The target was a DUF4905 domain-containing protein from Chlorobiaceae.

Target sequence: MIHMEEKFSVCWRYHAGQGALVWQLMFTPAGDLVGQKRFSGSRQALFFCIDTLSGMVIRDDYLFFEHHHSSSAIEGGLTLLETTIGNLVYCSAGQLNSPEHQGIWAIDFRSGMVVWSRPDLVFVANLEDEFLVYHASVFAGFPERHFRLIDPFTGVDIRLPGADGLEVNALRGKAVQEEVRQQVTLPEFVMDGMTAERNALQRAGIAETTRCECIVQGALTVAALHEPARLPALWNSSLRVWKNDALVYADTLEEGVEKPGLNNFLIRSDKLYYLKGREELLCVALS

Starting minibinder sequence: MKLSFEELYELFRKFRFVYLFFWDDGDDYVILRVYIREGGKLRRATVVFYYDEKGRLRYYTFIR

The two are predicted to dock like this:
């Protein structure tokens, strides 16, 4: 009997630096991957930009925030990537006394240019031709949100929605989900009622009690498996890929950690992207 | 993060979170930014959990 196994291979990899923690990834329509990273002992968010086709690092260790904000209440170490349009990625910043992010910075990460910024606004939704945003204020001691629509390419106010909230709610409901806009399939924790995912994992021999995140697409199953390590309260994490129930790719993600890396893989087009040890981003061809 | 992995998994079960893409914590709070599956679509949500001085959950707030 001839045993033939199809194996997937690494297209490229990016090491973010010794001791780096890669957080968020976002894809532009132009085919760039923008990521946020931090180093232990630093309060600064740094960014990288990679051409997804070649794996070429277009920009690395990019710091924009200190040069483009004016409020001491804003903490750049908690930067959030909000959305993309064209070649632009839109970021918001954390606040010292609020769980909500504040401000909008429109950035072309290929050139390293901050195209515009609105530190006064809070991002709500990408409507493609417009952004739904608000300006927060205080009236008679109470917080108020003054919604408006702005131009994504200039940051300029376009119009105000109706004051009664009906139009705002309708606009929020029309917004296309961010992962759909980016053509990304995100993994999910496997919960009760996820029958297709459970069945695929069972066919792969994964115990029902194993804590995991997975993607199931046709004949393809990708899972991050989080299993107790030898020492108490520590975990080992691994990545497995099956095609037609045959193992075609595997890697170790972390060994002996207290908190396994989450948000650590996704599929876009025919490629798997994942974080190994939080320091390294790998791209694997799924065909 | 202050939550153990097991505690985090139980929150996902309780609130039907499907994906965690950001978290932060302080002395008495935990912030989770998650996707929730509603009607076959993923929706982004922010949830803040507040704890008392004995580590017991006092309340939580969903922020859209």
């Amino acid at each position: 009997m001839i045993h033939m196994e199809e194996k997937f291979s690494v297209c490229w990899r990016y090491h973010a630096g010794q001791g780096a923690l890669v957080w968020q990834l976002m894809f532009t329509p132009a085919g760039d991957l923008v990521g946020q990273k931090r180093f232990s002992g630093s309060r600064q968010a740094l960014f990288f930009c990679i051409d997804t086709l070649s794996g070429m690092v277009i920009r690395d260790d990019y710091l924009f925030f200190e040069h483009h904000h004016s409020s001491s209440a804003i903490e750049g170490g908690l930067t959030l990537l909000e959305t993309t349009i064209g070649n632009l990625v839109y970021c918001s910043a954390g606040q010292l006394n609020s769980p909500e992010h504040q401000g909008i910075w429109a950035i072309d990460f290929r050139s390293g240019m901050v195209v515009w910024s609105r530190p006064d606004l809070v991002f709500v939704a990408n409507l493609e031709d417009e952004f739904l945003v608000y300006h927060a204020s205080v009236f008679a001691g109470f917080p108020e949100r003054h919604f408006r629509l702005i131009d994504p390419f200039t940051g300029v106010d376009i119009r105000l929605p109706g004051a009664d909230g009906l139009e705002v709610n309708a606009l929020r409901g029309k917004a296309v989900q961010e992962e759909v806009r980016q053509q990304v399939t995100l993994p999910e924790f496997v919960m009760d009622g996820m029958t297709a995912e459970r069945n695929a994992l069972q066919r792969a021999g994964i115990a029902e009690t194993t804590r995991c995140e997975c993607i199931v697409q046709g004949a393809l199953t990708v899972a991050a498996l989080h299993e107790p390590a030898r020492l108490p309260a520590l975990w080992n994490s691994s990545l497995r890929v099956w095609k037609n129930d045959a193992l075609v790719y595997a890697d170790t993600l972390e060994e002996g950690v207290e908190k396994p890396g989450l948000n650590n893989f996704l599929i876009r087009s025919d490629k798997l992207y994942y974080l190994k040890g939080r320091e390294e981003l790998l791209c694997v061809a799924l065909s | 993060m202050k939550l153990s992995f097991e505690e985090l998994y139980e929150l996902f079960r309780k609130f039907r979170f499907v994906y965690l893409f950001f978290w932060d914590d302080g002395d008495d709070y935990v912030i989770l930014r998650v996707y929730i599956r509603e009607g076959g679509k993923l929706r982004r949500a922010t949830v803040v959990f507040y704890y008392d001085e004995k580590g017991r959950l006092r309340y939580y707030t969903f922020i859209r």

All structures and binding outcomes here came from a prediction model, and none was measured.

Trial 1 made Y9W in the binder's helix, where the tyrosine had packed against target F189 and R211 and hydrogen-bonded to the backbone of V190. The variant was predicted to bind more tightly than the starting design and became the parent sequence, the baseline until another variant scored above it. The tryptophan gave up the hydrogen bond but kept both packing partners and added target C212. A broader aromatic surface probably suited this patch better than a hydroxyl did.

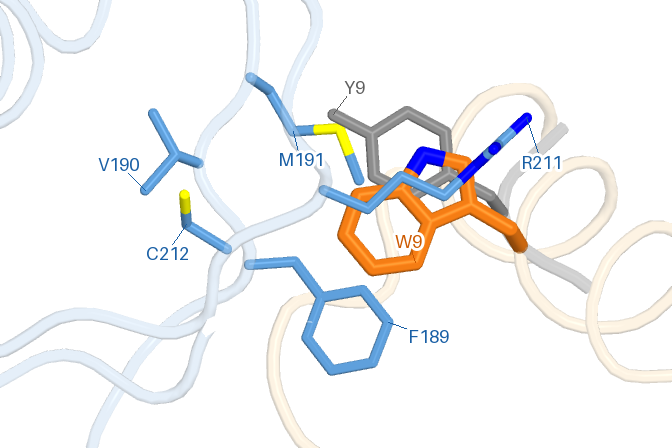
Y9W near target F189, R211 and C212, with the old side chain gray, the new one orange and target residues blue. The close-ups each come from a single predicted structure, whose polar contacts are dashed; the discussion ignores those that don't recur across predictions.

Trial 2 combined F22L in the first strand with I63L near the C-terminus. F22 had rested on target W23, L78, L80 and H101, and I63 on target P99 and E100. Predicted affinity fell. L63 kept the same partners, whereas L22 reached only target W23, which suggested that leucine was too small to span the surface the ring had covered.

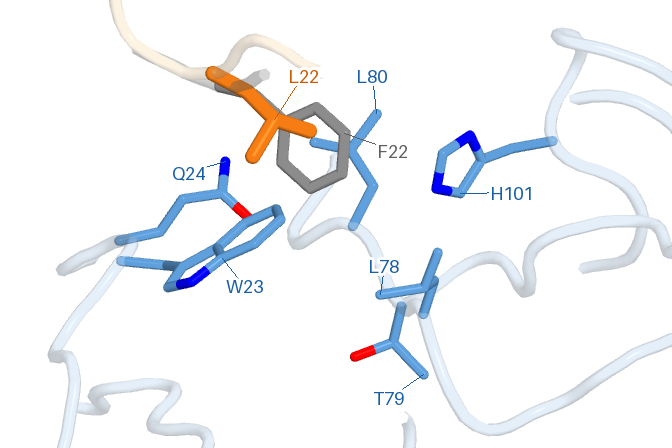
F22L with target W23, L78, L80 and H101.

Trial 3 introduced E6R, L20Q and D27S. In the helix, E6 had packed on target W235; in the first strand, L20 had made a backbone hydrogen bond to target N263; and the loop residue D27 had grazed target N97. This variant scored below the parent sequence. The binder shifted on the target, Q20 made only faint contacts and S27 had no steady partner. R6 still met W235 but put a positive charge beside target R211. That repulsion and the polar side chain at position 20 were both plausible costs.

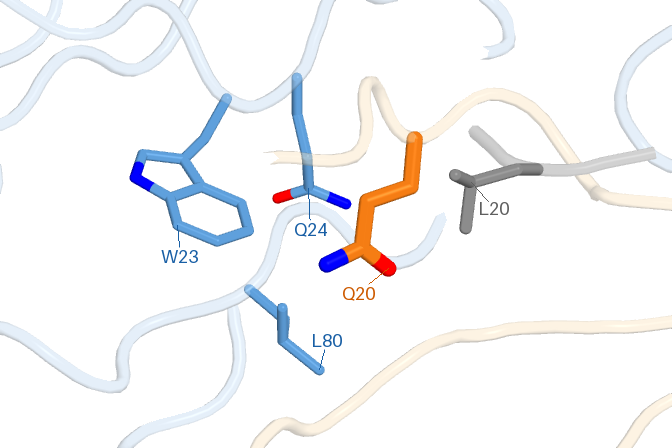
L20Q near target W23, Q24 and L80, with the old binder laid onto the new pose.

Trial 4 paired W9R with Y29D in the second strand. W9 had covered target F189, R211 and C212, while Y29 had packed on target P99 and hydrogen-bonded to the backbone of S98. The variant was predicted to bind far more weakly. The model could not place it with confidence, so no new contacts could be read. Replacing two aromatic rings with charged groups presumably removed too much nonpolar packing.

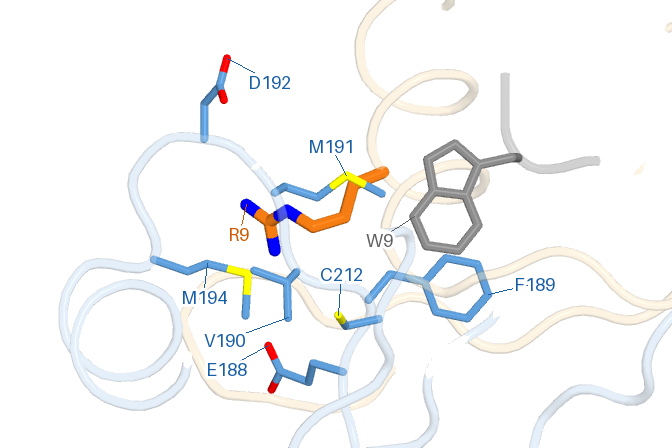
W9R near target F189, M191 and C212, with the variant laid onto the earlier design's pose.

Trial 5 tested W23L in the first strand and L42R in the third. The binder's W23 had packed on the target's own W23, and L42 had only brushed target Q177 and E188. Predicted affinity was lower. L23 packed on target L80 instead, and R42 formed salt bridges with target E179 and E188, but binder F22 lost target L78 and L80. The new charge pairs, probably exposed to water, may have been worth less than the lost packing.

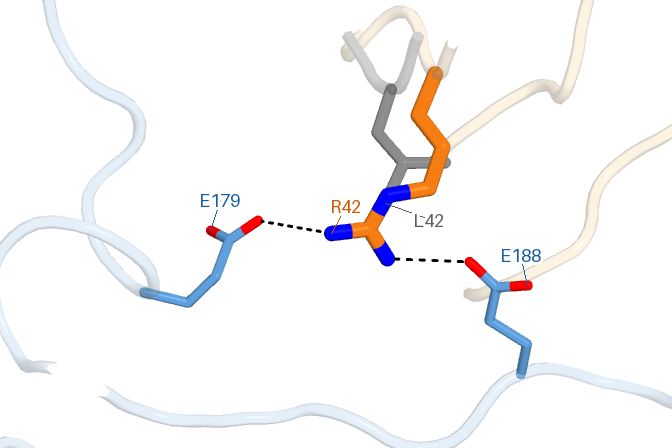
L42R with target E179 and E188.

Trial 6 made R13K, Y29E and L42V. R13, in the helix, had lightly touched target M191, Y29 had engaged target S98 and P99, and L42 had lain at the fringe near target Q177 and E188. The parent sequence scored above this variant. K13 packed on M191 and the V42 backbone hydrogen-bonded to Q177, but E29 had no lasting contact. Losing the ring against the proline was a likely cost, as in trial 4, though neither trial isolated it.

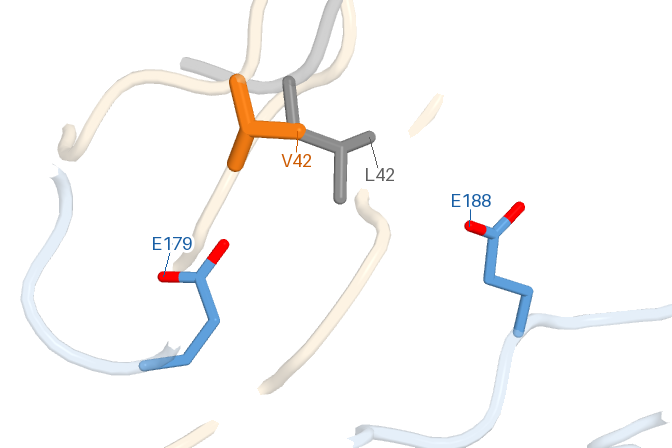
L42V with target E179 and E188.

Trial 7 changed two first-strand residues through L20V and W23M. L20 had contributed its backbone hydrogen bond to target N263, and binder W23 had lain against target W23. Predicted affinity rose, and both mutations entered the parent sequence. V20 kept the hydrogen bond and also packed on target F189, M23 reached target L80, and binder F21 settled against target W23 and Q24. Valine favors strands and may have fitted this position better, but the two effects could not be separated.

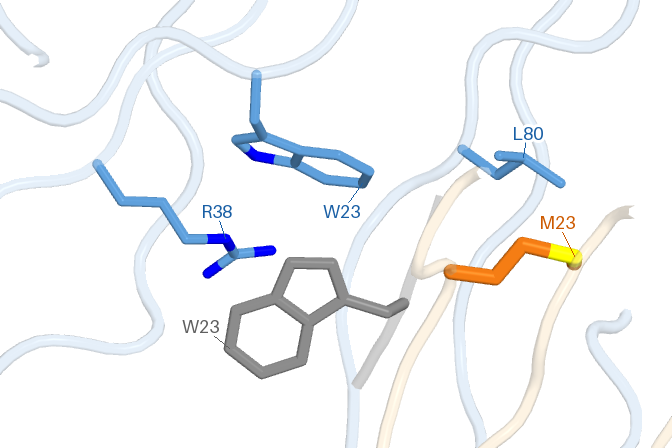
Binder W23M with target W23, R38 and L80.

Trial 8 combined D25Y, in the first strand, with Y29W. D25 had formed a salt bridge with target R43, and Y29 had packed on target P99. The variant scored far below the parent sequence. W29 stayed on the proline, while Y25 merely skimmed target K259. The neighboring binder D24 also lost its salt bridge to target R43, and F21 left target W23 and Q24. The bulky tyrosine may have disturbed this stretch of the strand.

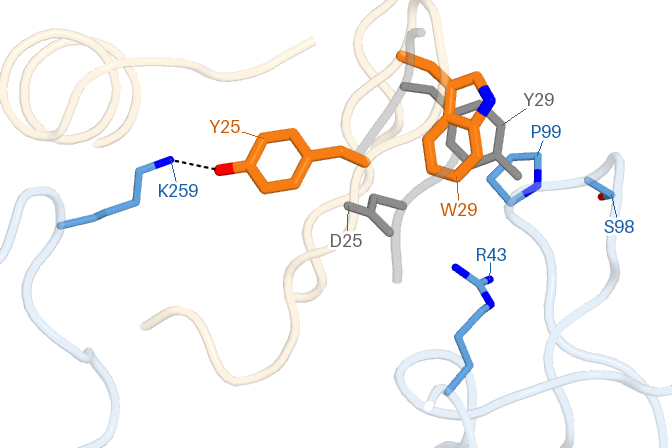
Y29W and D25Y with target R43, S98, P99 and K259.

Trial 9 introduced V18R and R43N. In the first strand, V18 had packed on target E188 and paired backbone to backbone with F189; the binder's R43, in the third strand, had hardly touched target Q177. Binding was predicted to be weaker. Both positions kept their contacts, and R18 made no salt bridge with E188. Some helix contacts with target R211, M191 and D192 disappeared, but nothing at the mutated sites explained the decline.

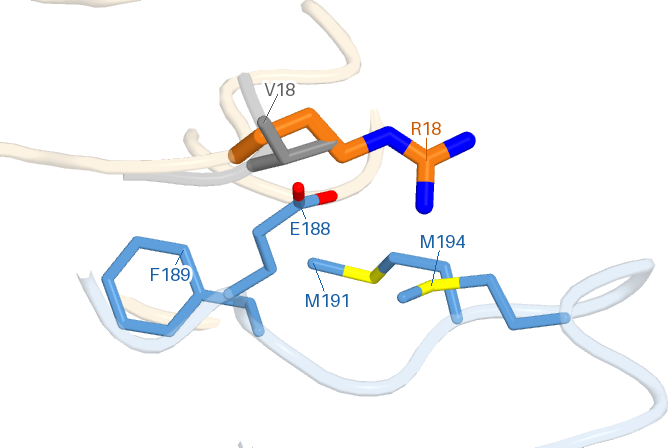
V18R with target E188, F189, M191 and M194.

Trial 10 made F12W, D25E and R44Q. In the helix, F12 had packed on target F189. D25 had paired with target R43, and R44, in the third strand, had been in loose contact with target Q177 and E178. Predicted affinity was about the same, and the parent sequence was retained. W12 added target L262, E25 lost the salt bridge and Q44 remained peripheral. Either a gain offset a loss or none of these changes mattered much.

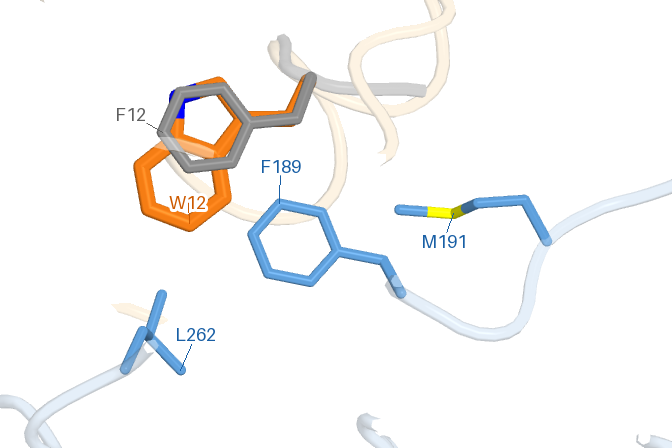
F12W with target F189, M191 and L262.

Trial 11 brought together F5Y, E6R and L42F. The helix residue F5 had sat among target R211, H226, W235, P260 and L262, with E6 also on W235, while L42 had skirted target Q177, E179 and E188. Predicted affinity fell sharply. No reliable binding arrangement emerged. A hydroxyl in the crowded site around position 5 and an arginine near target R211 were both possible causes.

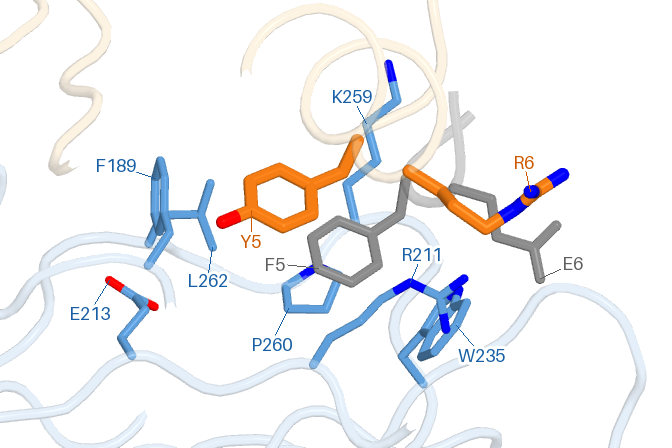
F5Y and E6R near target R211, W235 and L262, with the variant laid onto the earlier design's pose.

Trial 12 tested K2A, F5Y and F21M. K2, in the N-terminal loop, had grazed target K259, F5 had occupied the site between target R211 and L262, and F21 had packed on target W23 and Q24. The variant was predicted to bind much more weakly. A2 made no steady contact, Y5 lost L262 and M21 lost W23. Both variants carrying F5Y had now dropped steeply, suggesting that the site tolerated a hydroxyl poorly, although the mutation was never tested alone.

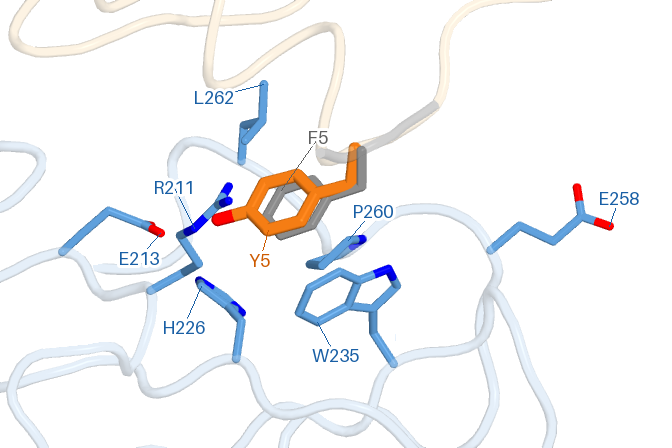
F5Y with target R211, H226, W235, P260 and L262.

Trial 13 paired V18I with Y29W. V18 had packed on target E188 and hydrogen-bonded to the F189 backbone, and Y29 had rested on target P99. This variant scored above the parent sequence and replaced it. I18 preserved the valine's contacts, W29 covered target S98 as well as P99, and binder F22 packed on target L78 and L80. The larger ring and a slightly larger strand-favoring residue may each have helped. The result also made D25Y the likelier cause of the drop in trial 8.

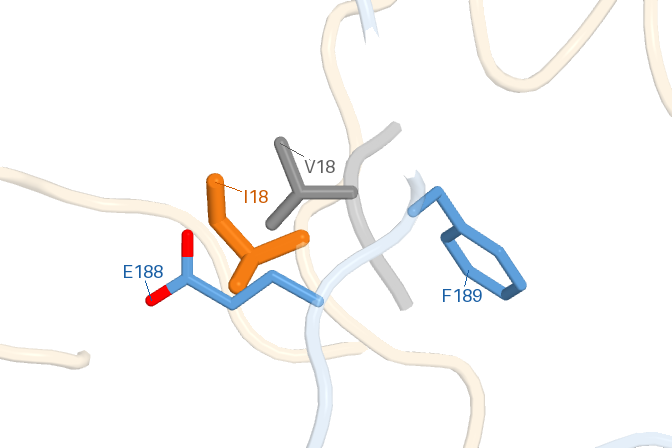
V18I with target E188 and F189.

Trial 14 made two loop mutations, F17Y and R64A. F17 had only just reached target F189. The terminal R64 had formed a salt bridge with target E82, packed on F123 and hydrogen-bonded to its backbone, and used its own backbone to bond to target R172. Predicted affinity was far lower. Y17 remained marginal, but A64 held none of the arginine's contacts. The loss of that long, charged anchor was the more likely explanation.

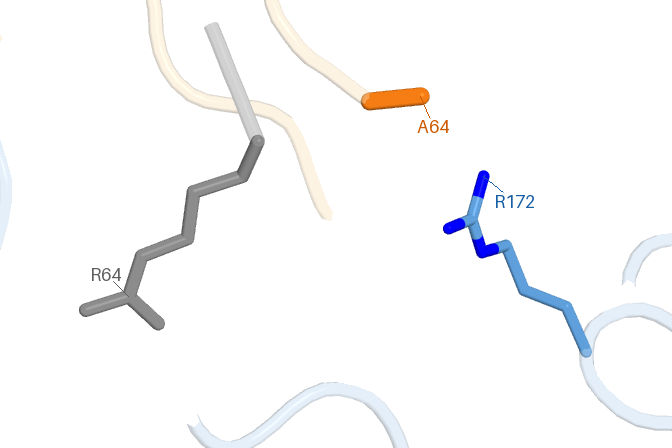
R64A near target R172, with the old binder laid onto the new pose.

Trial 15 combined F17I with R33K in the second strand. F17 had again been only lightly against target F189, while R33 had packed on target L80 and hydrogen-bonded to H101. The variant was predicted to bind more weakly. I17 brushed target F189 and M191, and K33 packed on L80 and H101 without the hydrogen bond. Binder W29 also came away from target S98 and P99, a possible cost that could not be assigned to either mutation.

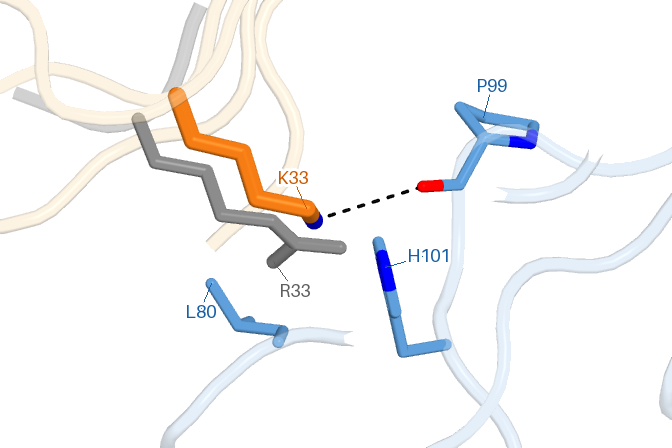
R33K with target L80, P99 and H101.

Trial 16 made M23E alone, at a methionine that by now only grazed target L78. Predicted affinity fell steeply. E23 gained a salt bridge with target K259, but binder D24 and R44 lost theirs with target R43 and E178, and the R64 backbone let go of target R172. A charge beside this leucine-rich surface probably disturbed the fit, even though the methionine had made little direct contact.

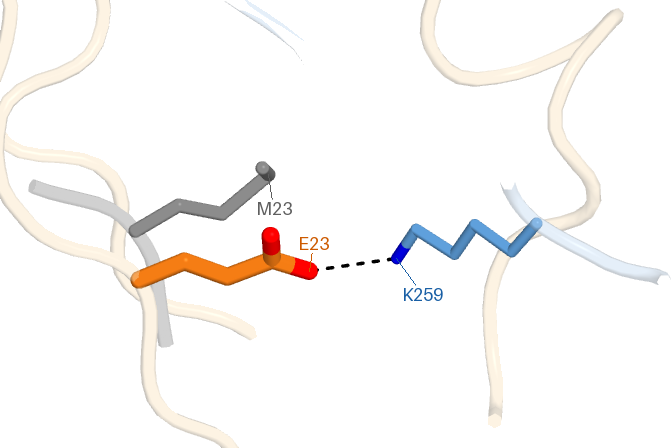
M23E with target K259.

Trial 17 introduced E6N, Y19N and R33K. E6 had packed on target W235, the first-strand Y19 on target L186, P187 and N263, and R33 had contacted target L80 and H101. Predicted affinity was higher, and all three mutations were kept. N6 stayed on W235 and hydrogen-bonded to target R211, N19 hydrogen-bonded to N263 and the P187 backbone, and K33 retained only L80. Since R33K had also appeared in a variant that scored lower, the short, well-placed amides were the likelier source of the gain.

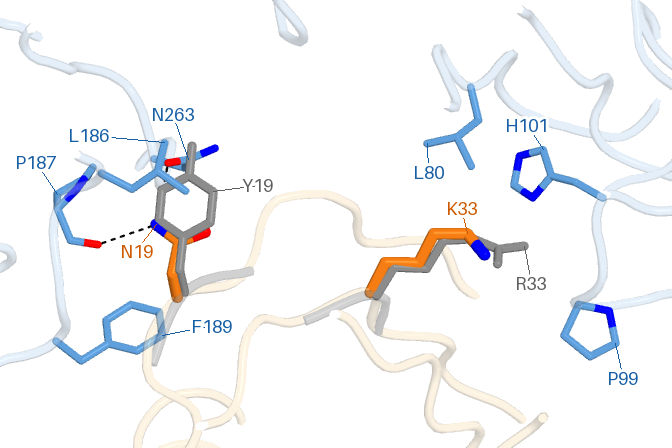
Y19N and R33K with target L80, P99, H101, L186, P187 and N263.

That variant was the best overall, carrying E6N, Y9W, V18I, Y19N, L20V, W23M, Y29W and R33K. It was predicted to bind far more tightly than the starting design, with a confidently modelled interface.

Final sequence: MKLSFNELWELFRKFRFINVFFMDDGDDWVILKVYIREGGKLRRATVVFYYDEKGRLRYYTFIR

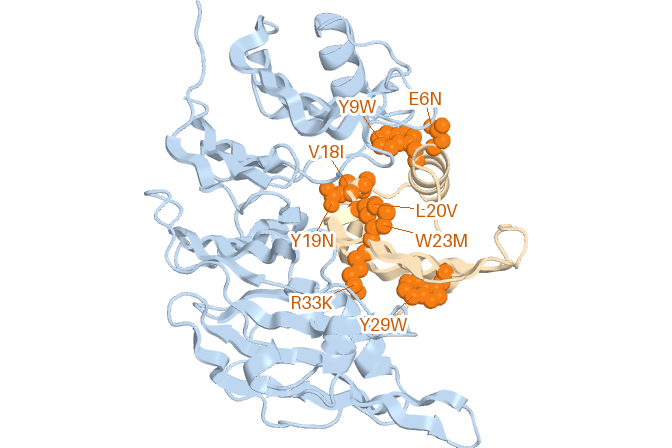
The final complex, with the target pale blue, the binder pale orange and side chains that differ from the start shown as orange spheres.

Against this target, the predictions favored aromatic residues along the binder's helix: phenylalanine at position 5 against target H226, W235, P260 and L262, tryptophan at 9 against target F189 and R211, and a large ring at 12 against F189. In the first strand, they favored branched nonpolar residues at 18 and 20, with the backbone of 18 paired to target F189, and phenylalanine at 22 over target W23, L78, L80 and H101. An aromatic at 29 suited target P99. The favored polar residues were asparagines at 6 and 19, within hydrogen-bonding reach of target R211, P187 and N263, and the arginine at 64.

The predictions disfavored charged residues at binder positions 9, 18, 23 and 29, arginine at 6, tyrosine at 5 or 25, and shortening of 22 or 64. Of these, only M23E was tested alone, so the rest remained inferences. New salt bridges at 23 and 42 did not raise predicted affinity in variants that lost contacts elsewhere.